# Mutations at the interface of a helical minibinder and a bacterial lipocalin-like domain

The site on this bacterial lipocalin-like domain-containing protein posed a problem of mixed chemistry. Much of it lay in loops, where small residues and exposed backbone sat among acidic side chains, an arginine and tryptophans. A binder had to cover the nonpolar patches while supplying partners for polar groups that would otherwise face water. The starting design was an arginine-rich minibinder of 66 residues with two helices.

Target sequence: MRYLVLLVSFWALSGCAQSSDWYEGRWQVTDAKFPGVSAMGMEEAQVWFGSEVRYSKDEVSFRDEVCAEPSFSLSRLNEGEFYTHYRAGFQSLKIAGDSVEILNVSCPSEWTVPGATLIKASDETAYVPWDGVFFKVTKIAD

Starting binder sequence: DHHRKRRIRRQIRRLRQYIRRQIFQIRQERQRRQRPGGGFDADDLAFLQAALRRLFPLLRILRRLQ

The structures and binding effects described here were computed, so they are plausible estimates and not experimental measurements. Each design was compared with the parent sequence, the best one found up to that point. All mutations were in the binder.

## The target's Val37 loop and neighboring side chains

Design 1, p.Glu29Ser + p.Ala46Gly + p.Phe47Met, was a much poorer predicted binder than the starting sequence and could not be placed reliably on the target. Glu29, on helix 1, had hydrogen bonded to target Tyr83 and formed a salt bridge with target Arg87, a pairing that neutral serine cannot make. Ala46 and Phe47 had made little contact, although glycine may have destabilized helix 2.

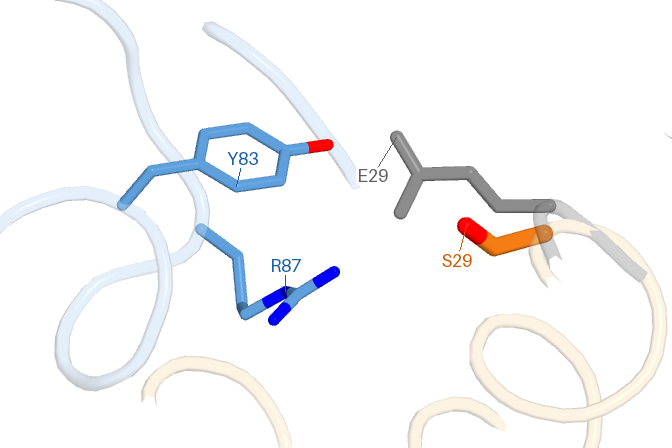
The p.Glu29Ser mutation laid onto the parent's pose near target Tyr83 and Arg87, with the old side chain in gray, the new one in orange and target residues in blue. Throughout, dashed lines are the polar contacts of just the one model drawn; only those that persist from model to model count as bonds in the text.

With p.Tyr18Thr + p.Arg21Met, design 2 had far lower predicted affinity and no dependable binding geometry. Tyr18 of helix 1 had rested against target Val37, Ser38, Ala39, Asp131 and Gly132, while Arg21 had hydrogen bonded to the backbone of target Ser38. Threonine was probably too small to span both loops, and methionine offered no side-chain donor.

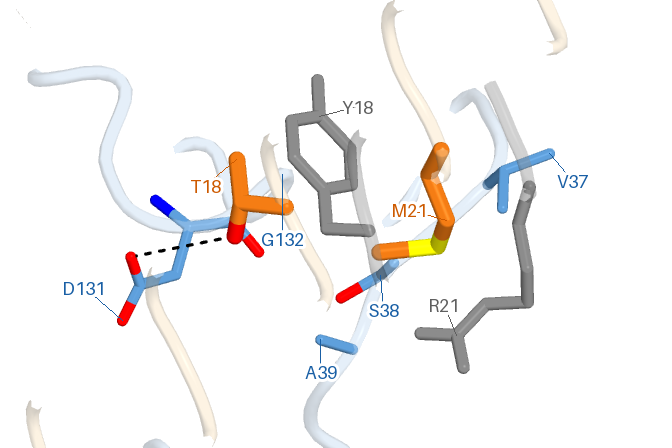
The p.Tyr18Thr + p.Arg21Met mutations with target Val37, Ser38, Ala39, Asp131 and Gly132.

Design 3 carried p.Arg7Met + p.Arg14Ser + p.Pro57Phe and was a better predicted binder, becoming the parent sequence. Position 14 exchanged a salt bridge with target Glu44 for a hydrogen bond to target Asp131. Phe57 lay against target Glu110 as proline had, but may have allowed a more regular helix 2. Position 7 had no consistent contact before or after.

Elsewhere, binder Arg4 gained a salt bridge to target Glu110, and binder Ile8 and Gln11 settled against target Thr112. Binder Tyr18, Ile26 and Glu29 lost packing on target Ala39, Arg87 and Tyr83, respectively. The benefit could not be assigned to any one mutation.

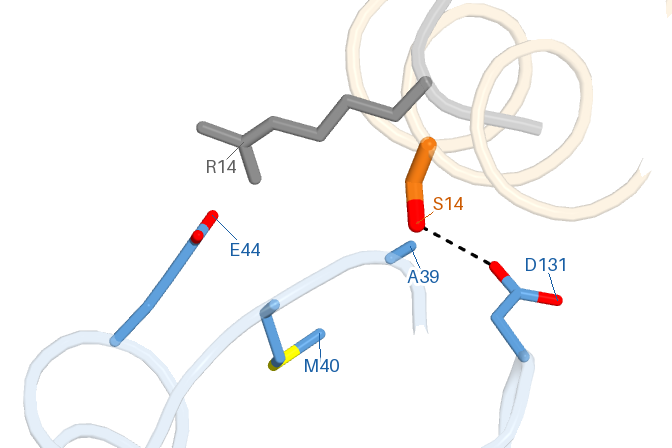
The p.Arg14Ser mutation with target Ala39, Met40, Glu44 and Asp131.

Predicted affinity was much lower for design 4, p.Tyr18Ile + p.Ile26Met, whose position on the target was uncertain. Ile26 had only grazed target Arg87, making the loss of the Tyr18 ring the likelier cause. Isoleucine is hydrophobic but lacks that broad, flat face.

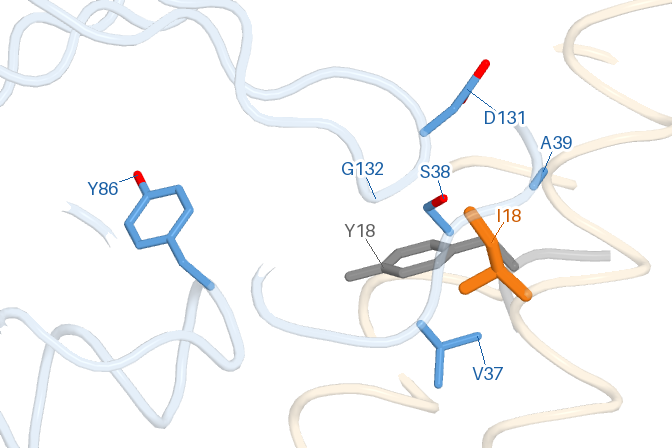
The p.Tyr18Ile mutation with target Val37, Ser38, Ala39, Tyr86, Asp131 and Gly132.

## The target's Thr84, Arg87 and Glu110 contacts

Design 5, p.Asp43Glu + p.Arg64Val, was a poorer predicted binder. On helix 2, Glu43 kept aspartate's packing on target Thr84 and its main-chain hydrogen bond to target Arg87, but lost the hydrogen bond to Thr84. Val64 made no lasting contact where arginine had paired with target Glu110. Either polar loss could have contributed.

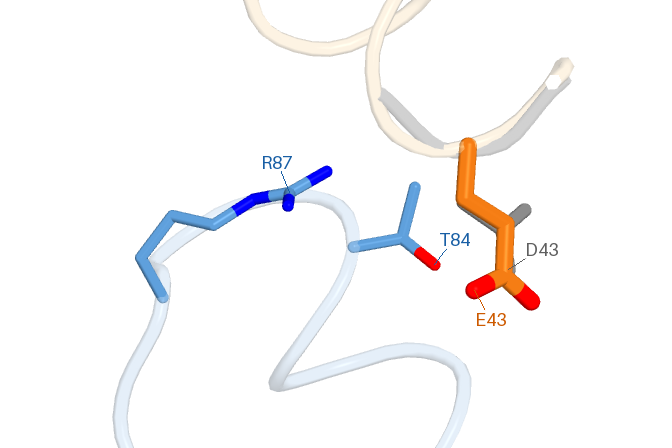
The p.Asp43Glu mutation with target Thr84 and Arg87.

The combination p.Gln11Glu + p.Arg54Leu + p.Ile61Val gave design 6 far lower predicted affinity and left its docking unresolved. Gln11 had hydrogen bonded to the backbone of target Thr112 and packed against Thr112 and Trp130. Arg54 had lain on the same tryptophan while pairing with target Asp131, and Ile61 had contacted target Glu110. Removing a positive charge and adding a negative one plausibly suited this acidic region badly.

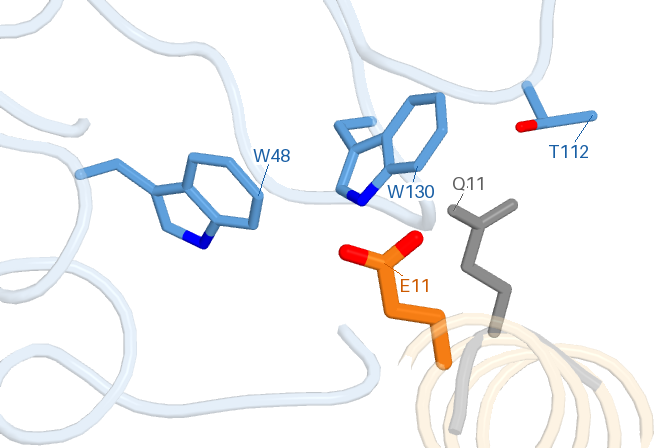
The p.Gln11Glu mutation laid onto the parent's pose near target Trp48, Thr112 and Trp130.

Design 7 joined p.Ile8Gln + p.Asp43Glu and was a much poorer predicted binder, with no trustworthy placement. Ile8 had packed on target Thr112, and Asp43 had engaged target Thr84 and Arg87. Because Glu43 had permitted a defined complex in design 5, the more polar residue at position 8 may have added to the loss.

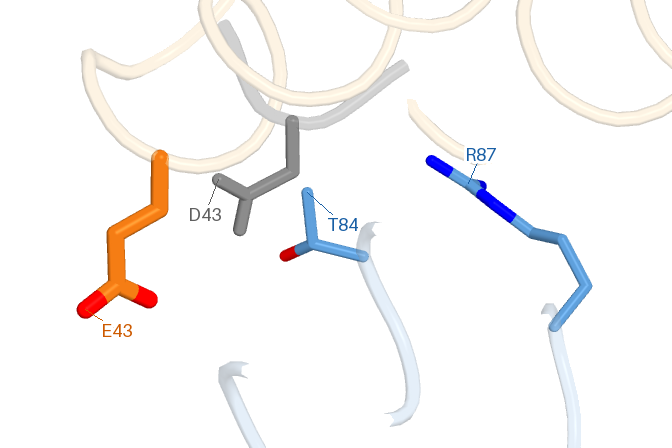
The p.Asp43Glu mutation laid onto the parent's pose near target Thr84 and Arg87.

For design 8, p.Arg4Lys + p.Gln22Thr, predicted affinity was lower. Lys4 kept the positive charge but not the salt bridge with target Glu110. Thr22 only brushed target Val37 and Arg87, against which glutamine had packed, and binder Asp43 lost its main-chain hydrogen bond to Arg87. Both replacements appeared to lack reach.

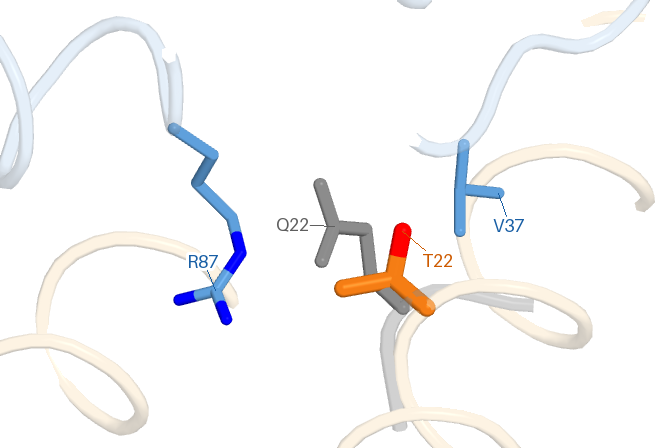
The p.Gln22Thr mutation with target Val37 and Arg87.

## The surface between the target's Val37, Arg87 and Asp131

Design 9, bearing p.Tyr18Pro + p.Asp43Leu + p.Phe47Trp, was a far poorer predicted binder and had no credible bound arrangement. Proline removed the ring that bridged the target's Val37 and Asp131 loops and probably distorted helix 1. Leu43 could not reproduce aspartate's hydrogen bond to target Thr84, and tryptophan added bulk where Phe47 had packed on target Arg87 in this parent.

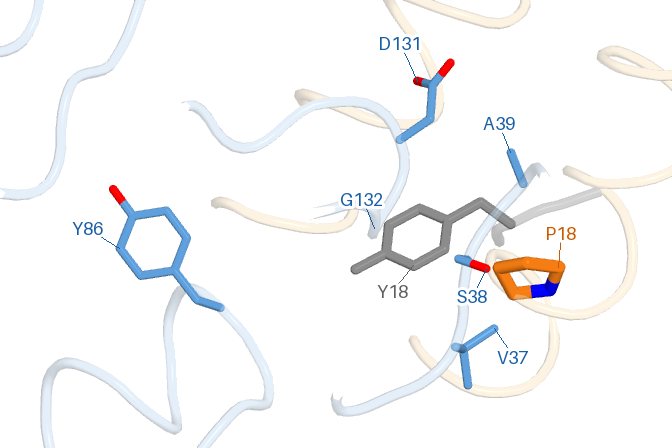
The p.Tyr18Pro mutation with target Val37, Ser38, Ala39, Tyr86, Asp131 and Gly132.

In design 10, p.Gln25Tyr + p.Asp44Glu + p.Arg64Tyr gave much lower predicted affinity. Tyr25 packed on target Val37 just as glutamine had. However, lengthening binder Asp44 broke its salt bridge with target Arg87, Tyr64 lost the pairing with target Glu110, and binder Asp43 lost its main-chain bond to Arg87. The ring at position 25 apparently could not offset these losses at both ends of helix 2.

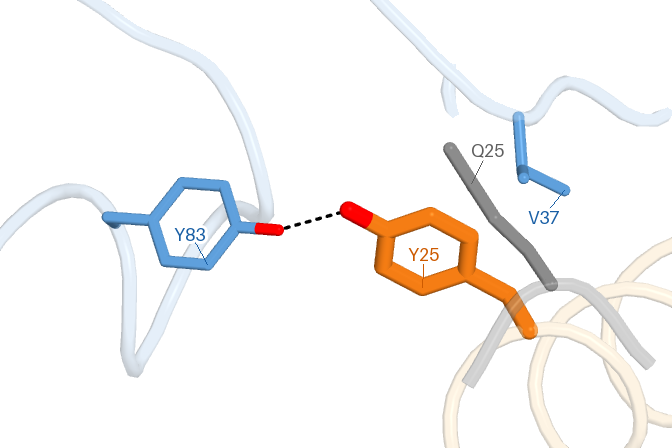
The p.Gln25Tyr mutation with target Val37 and Tyr83.

Design 11 was p.Tyr18Leu + p.Asp44Ala + p.Phe57Ile, a much poorer predicted binder whose orientation remained undetermined. It removed the aromatic rings of Tyr18, between the target loops, and Phe57, against target Glu110, along with the charge that paired with target Arg87. Leucine thus joined threonine, isoleucine and proline in suggesting a need for a ring at position 18, although none was tested alone.

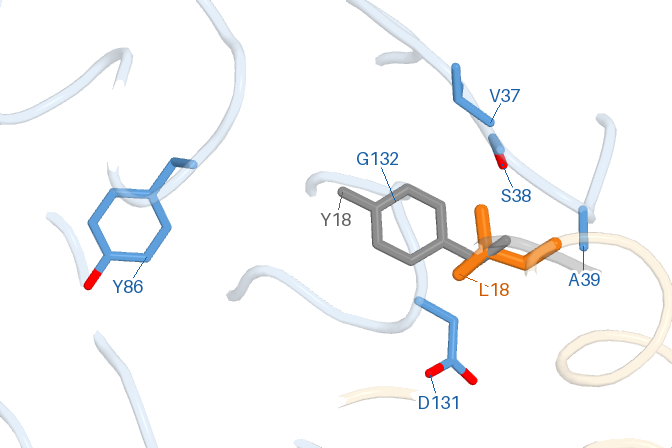
The p.Tyr18Leu mutation with target Val37, Ser38, Ala39, Tyr86, Asp131 and Gly132.

Predicted affinity was higher for design 12, p.Gln11Glu + p.Gln17Arg, which became the parent sequence. Gln17 had scarcely reached target Ala39, whereas the longer arginine hydrogen bonded to its backbone, and binder Tyr18 regained packing on that alanine. Glu11 stayed against target Trp130 and formed a hydrogen bond with it, presumably through the indole NH.

These gains came despite lost contact between target Thr112 and binder positions 8 and 11, and despite Glu11 lying near the like charge of target Asp131. Glu11 had also appeared in design 6, so its effect evidently depended on context, or the accompanying mutations decided both outcomes.

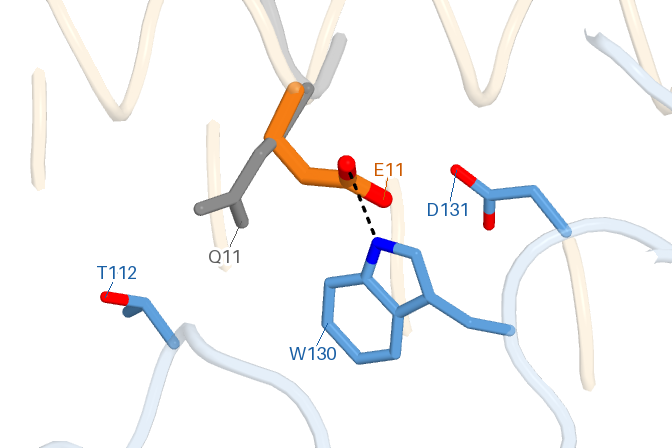
The p.Gln11Glu mutation with target Thr112, Trp130 and Asp131.

## The target's acidic patch and flanking loops

Design 13, p.Arg4Lys + p.Gln22Asn, was a far poorer predicted binder, and no well-supported complex emerged. Arg4 had paired with target Glu110, and Gln22 had packed on target Val37 and Arg87. As in design 8, chemically similar but shorter side chains seemed inadequate, though the two positions were again changed together.

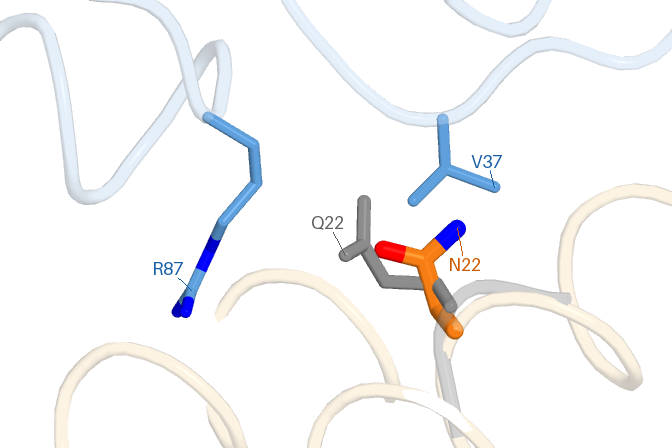
The p.Gln22Asn mutation laid onto the parent's pose near target Val37 and Arg87.

Introducing p.Ser14Glu + p.Arg64Lys in design 14 lowered predicted affinity sharply and made the binding mode uncertain. Ser14 had hydrogen bonded to target Asp131, so glutamate would have put a negative charge beside both that aspartate and binder Glu11. Lysine may also have been less able than Arg64 to pair with target Glu110.

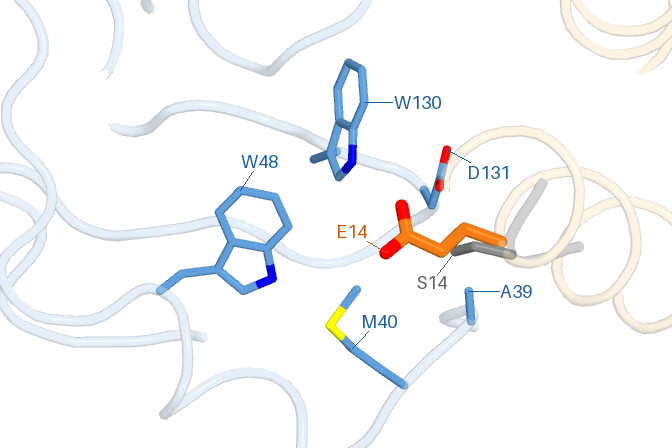
The p.Ser14Glu mutation laid onto the parent's pose near target Ala39, Met40, Trp48, Trp130 and Asp131.

Design 15, p.Ile8Tyr + p.Leu15Lys + p.Ile61His, was a poorer predicted binder. Tyr8 packed on target Glu110 and Thr112, where isoleucine no longer had a regular contact. Lys15 turned a marginal contact with target Asp131 into packing, a salt bridge and a main-chain hydrogen bond, and His61 added a hydrogen bond to the existing packing on Glu110. Binder His3 and Arg54 also gained hydrogen bonds to target Glu65 and the Trp111 backbone, respectively.

Against this, binder Arg4 lost its salt bridge to Glu110, and binder Glu11 lost its hydrogen bond to target Trp130, although it also escaped the charge of Asp131. The contacts did not clearly explain the outcome.

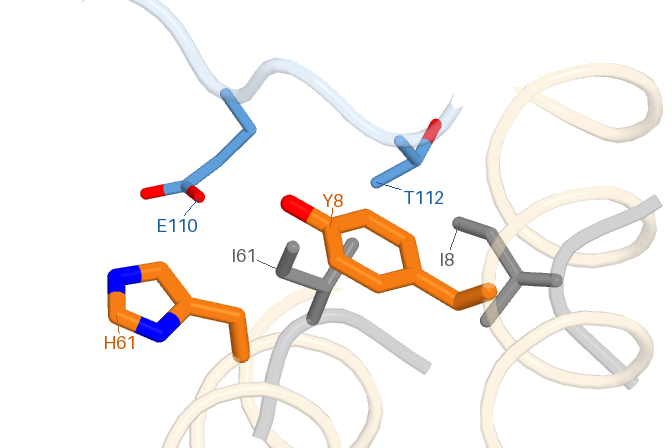
The p.Ile61His and p.Ile8Tyr mutations with target Glu110 and Thr112.

With p.Ser14Arg + p.Ile26Met, design 16 had much lower predicted affinity. The restored Arg14 lost serine's hydrogen bond to target Asp131 and only skimmed target Ala39 and Glu44, while Met26 lost a slight contact with target Arg87. The binder shifted, bringing its Asp44 and Leu45 against target His85, Tyr86 and Arg87, but separating its Arg4 from target Glu110 and its Glu11 from target Trp130. A large residue at position 14 may have been incompatible with the parent's seating.

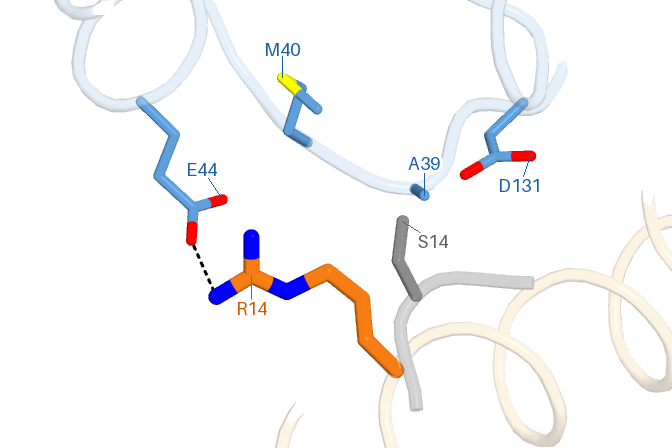
The p.Ser14Arg mutation with target Ala39, Met40, Glu44 and Asp131.

Design 17 combined p.Arg4Ser + p.Arg21Tyr + p.Asp43Thr and was a far poorer predicted binder that could not be positioned with confidence. Serine removed the charge facing target Glu110. Arg21 had packed on target Val37 while hydrogen bonding to the Ser38 and Ala39 backbone, a role that rigid tyrosine was unlikely to fill. Branched Thr43 may also have disturbed the contacts with target Thr84 and Arg87.

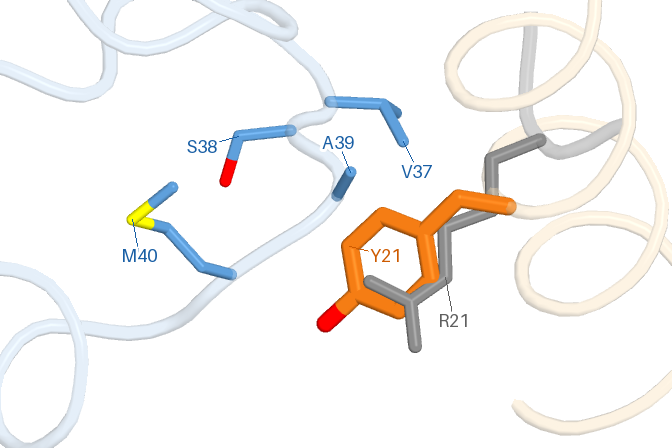
The p.Arg21Tyr mutation with target Val37, Ser38, Ala39 and Met40.

Predicted affinity was far lower for design 18, p.Asp44Met + p.Phe47Ala, and its placement was unreliable. Binder Asp44 had formed a salt bridge with target Arg87, and Phe47 had packed against the same residue. The mutations probably deprived that arginine of both a countercharge and an aromatic surface.

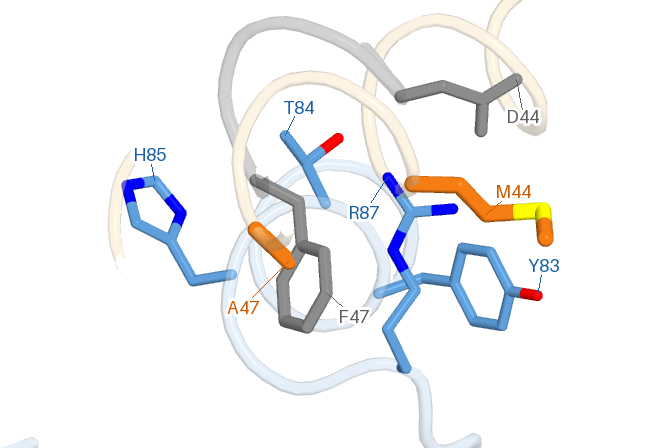
The p.Phe47Ala + p.Asp44Met mutations laid onto the parent's pose near target Tyr83, Thr84, His85 and Arg87.

## The interface as a whole

Design 12 was the best overall, carrying p.Arg7Met + p.Gln11Glu + p.Arg14Ser + p.Gln17Arg + p.Pro57Phe. It was a far better predicted binder than the starting design, and its interface was modelled with confidence.

Final binder sequence: DHHRKRMIRREIRSLRRYIRRQIFQIRQERQRRQRPGGGFDADDLAFLQAALRRLFFLLRILRRLQ

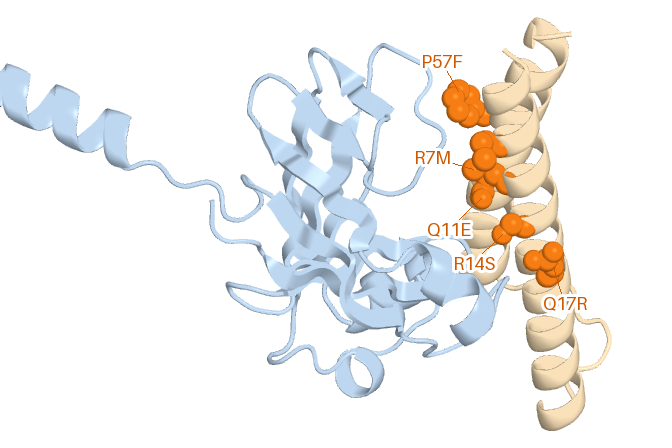
The final complex, with the target in pale blue, the binder in pale orange and side chains that differ from the start as orange spheres.

Because mutations were always made in groups, preferences at single positions remained inferences. On helix 1, the predictions favored an aromatic Tyr18 between the target's Val37 and Asp131 loops, with long hydrogen bond donors, Arg17 and Arg21, reaching the target's Ser38 and Ala39 backbone. Binder Gln22 and Gln25 covered target Val37. A small hydroxyl side chain at position 14 suited target Asp131, and binder Glu11 was accommodated against target Trp130.

Around target Arg87 and Thr84, the predictions favored short acids at binder positions 43 and 44 and phenylalanine at 47. On the acidic side, they favored Arg54 against target Trp130 and Asp131, and arginines at positions 4 and 64 for target Glu110. Binder Phe57, Leu58 and Ile61 supplied nonpolar packing on target Glu110 and Thr112.

The predictions argued against nonaromatic residues at position 18, large charged residues at 14, shorter side chains at 22, replacement of the aspartates at 43 and 44, and removal of the arginines facing target Glu110, even in favor of lysine.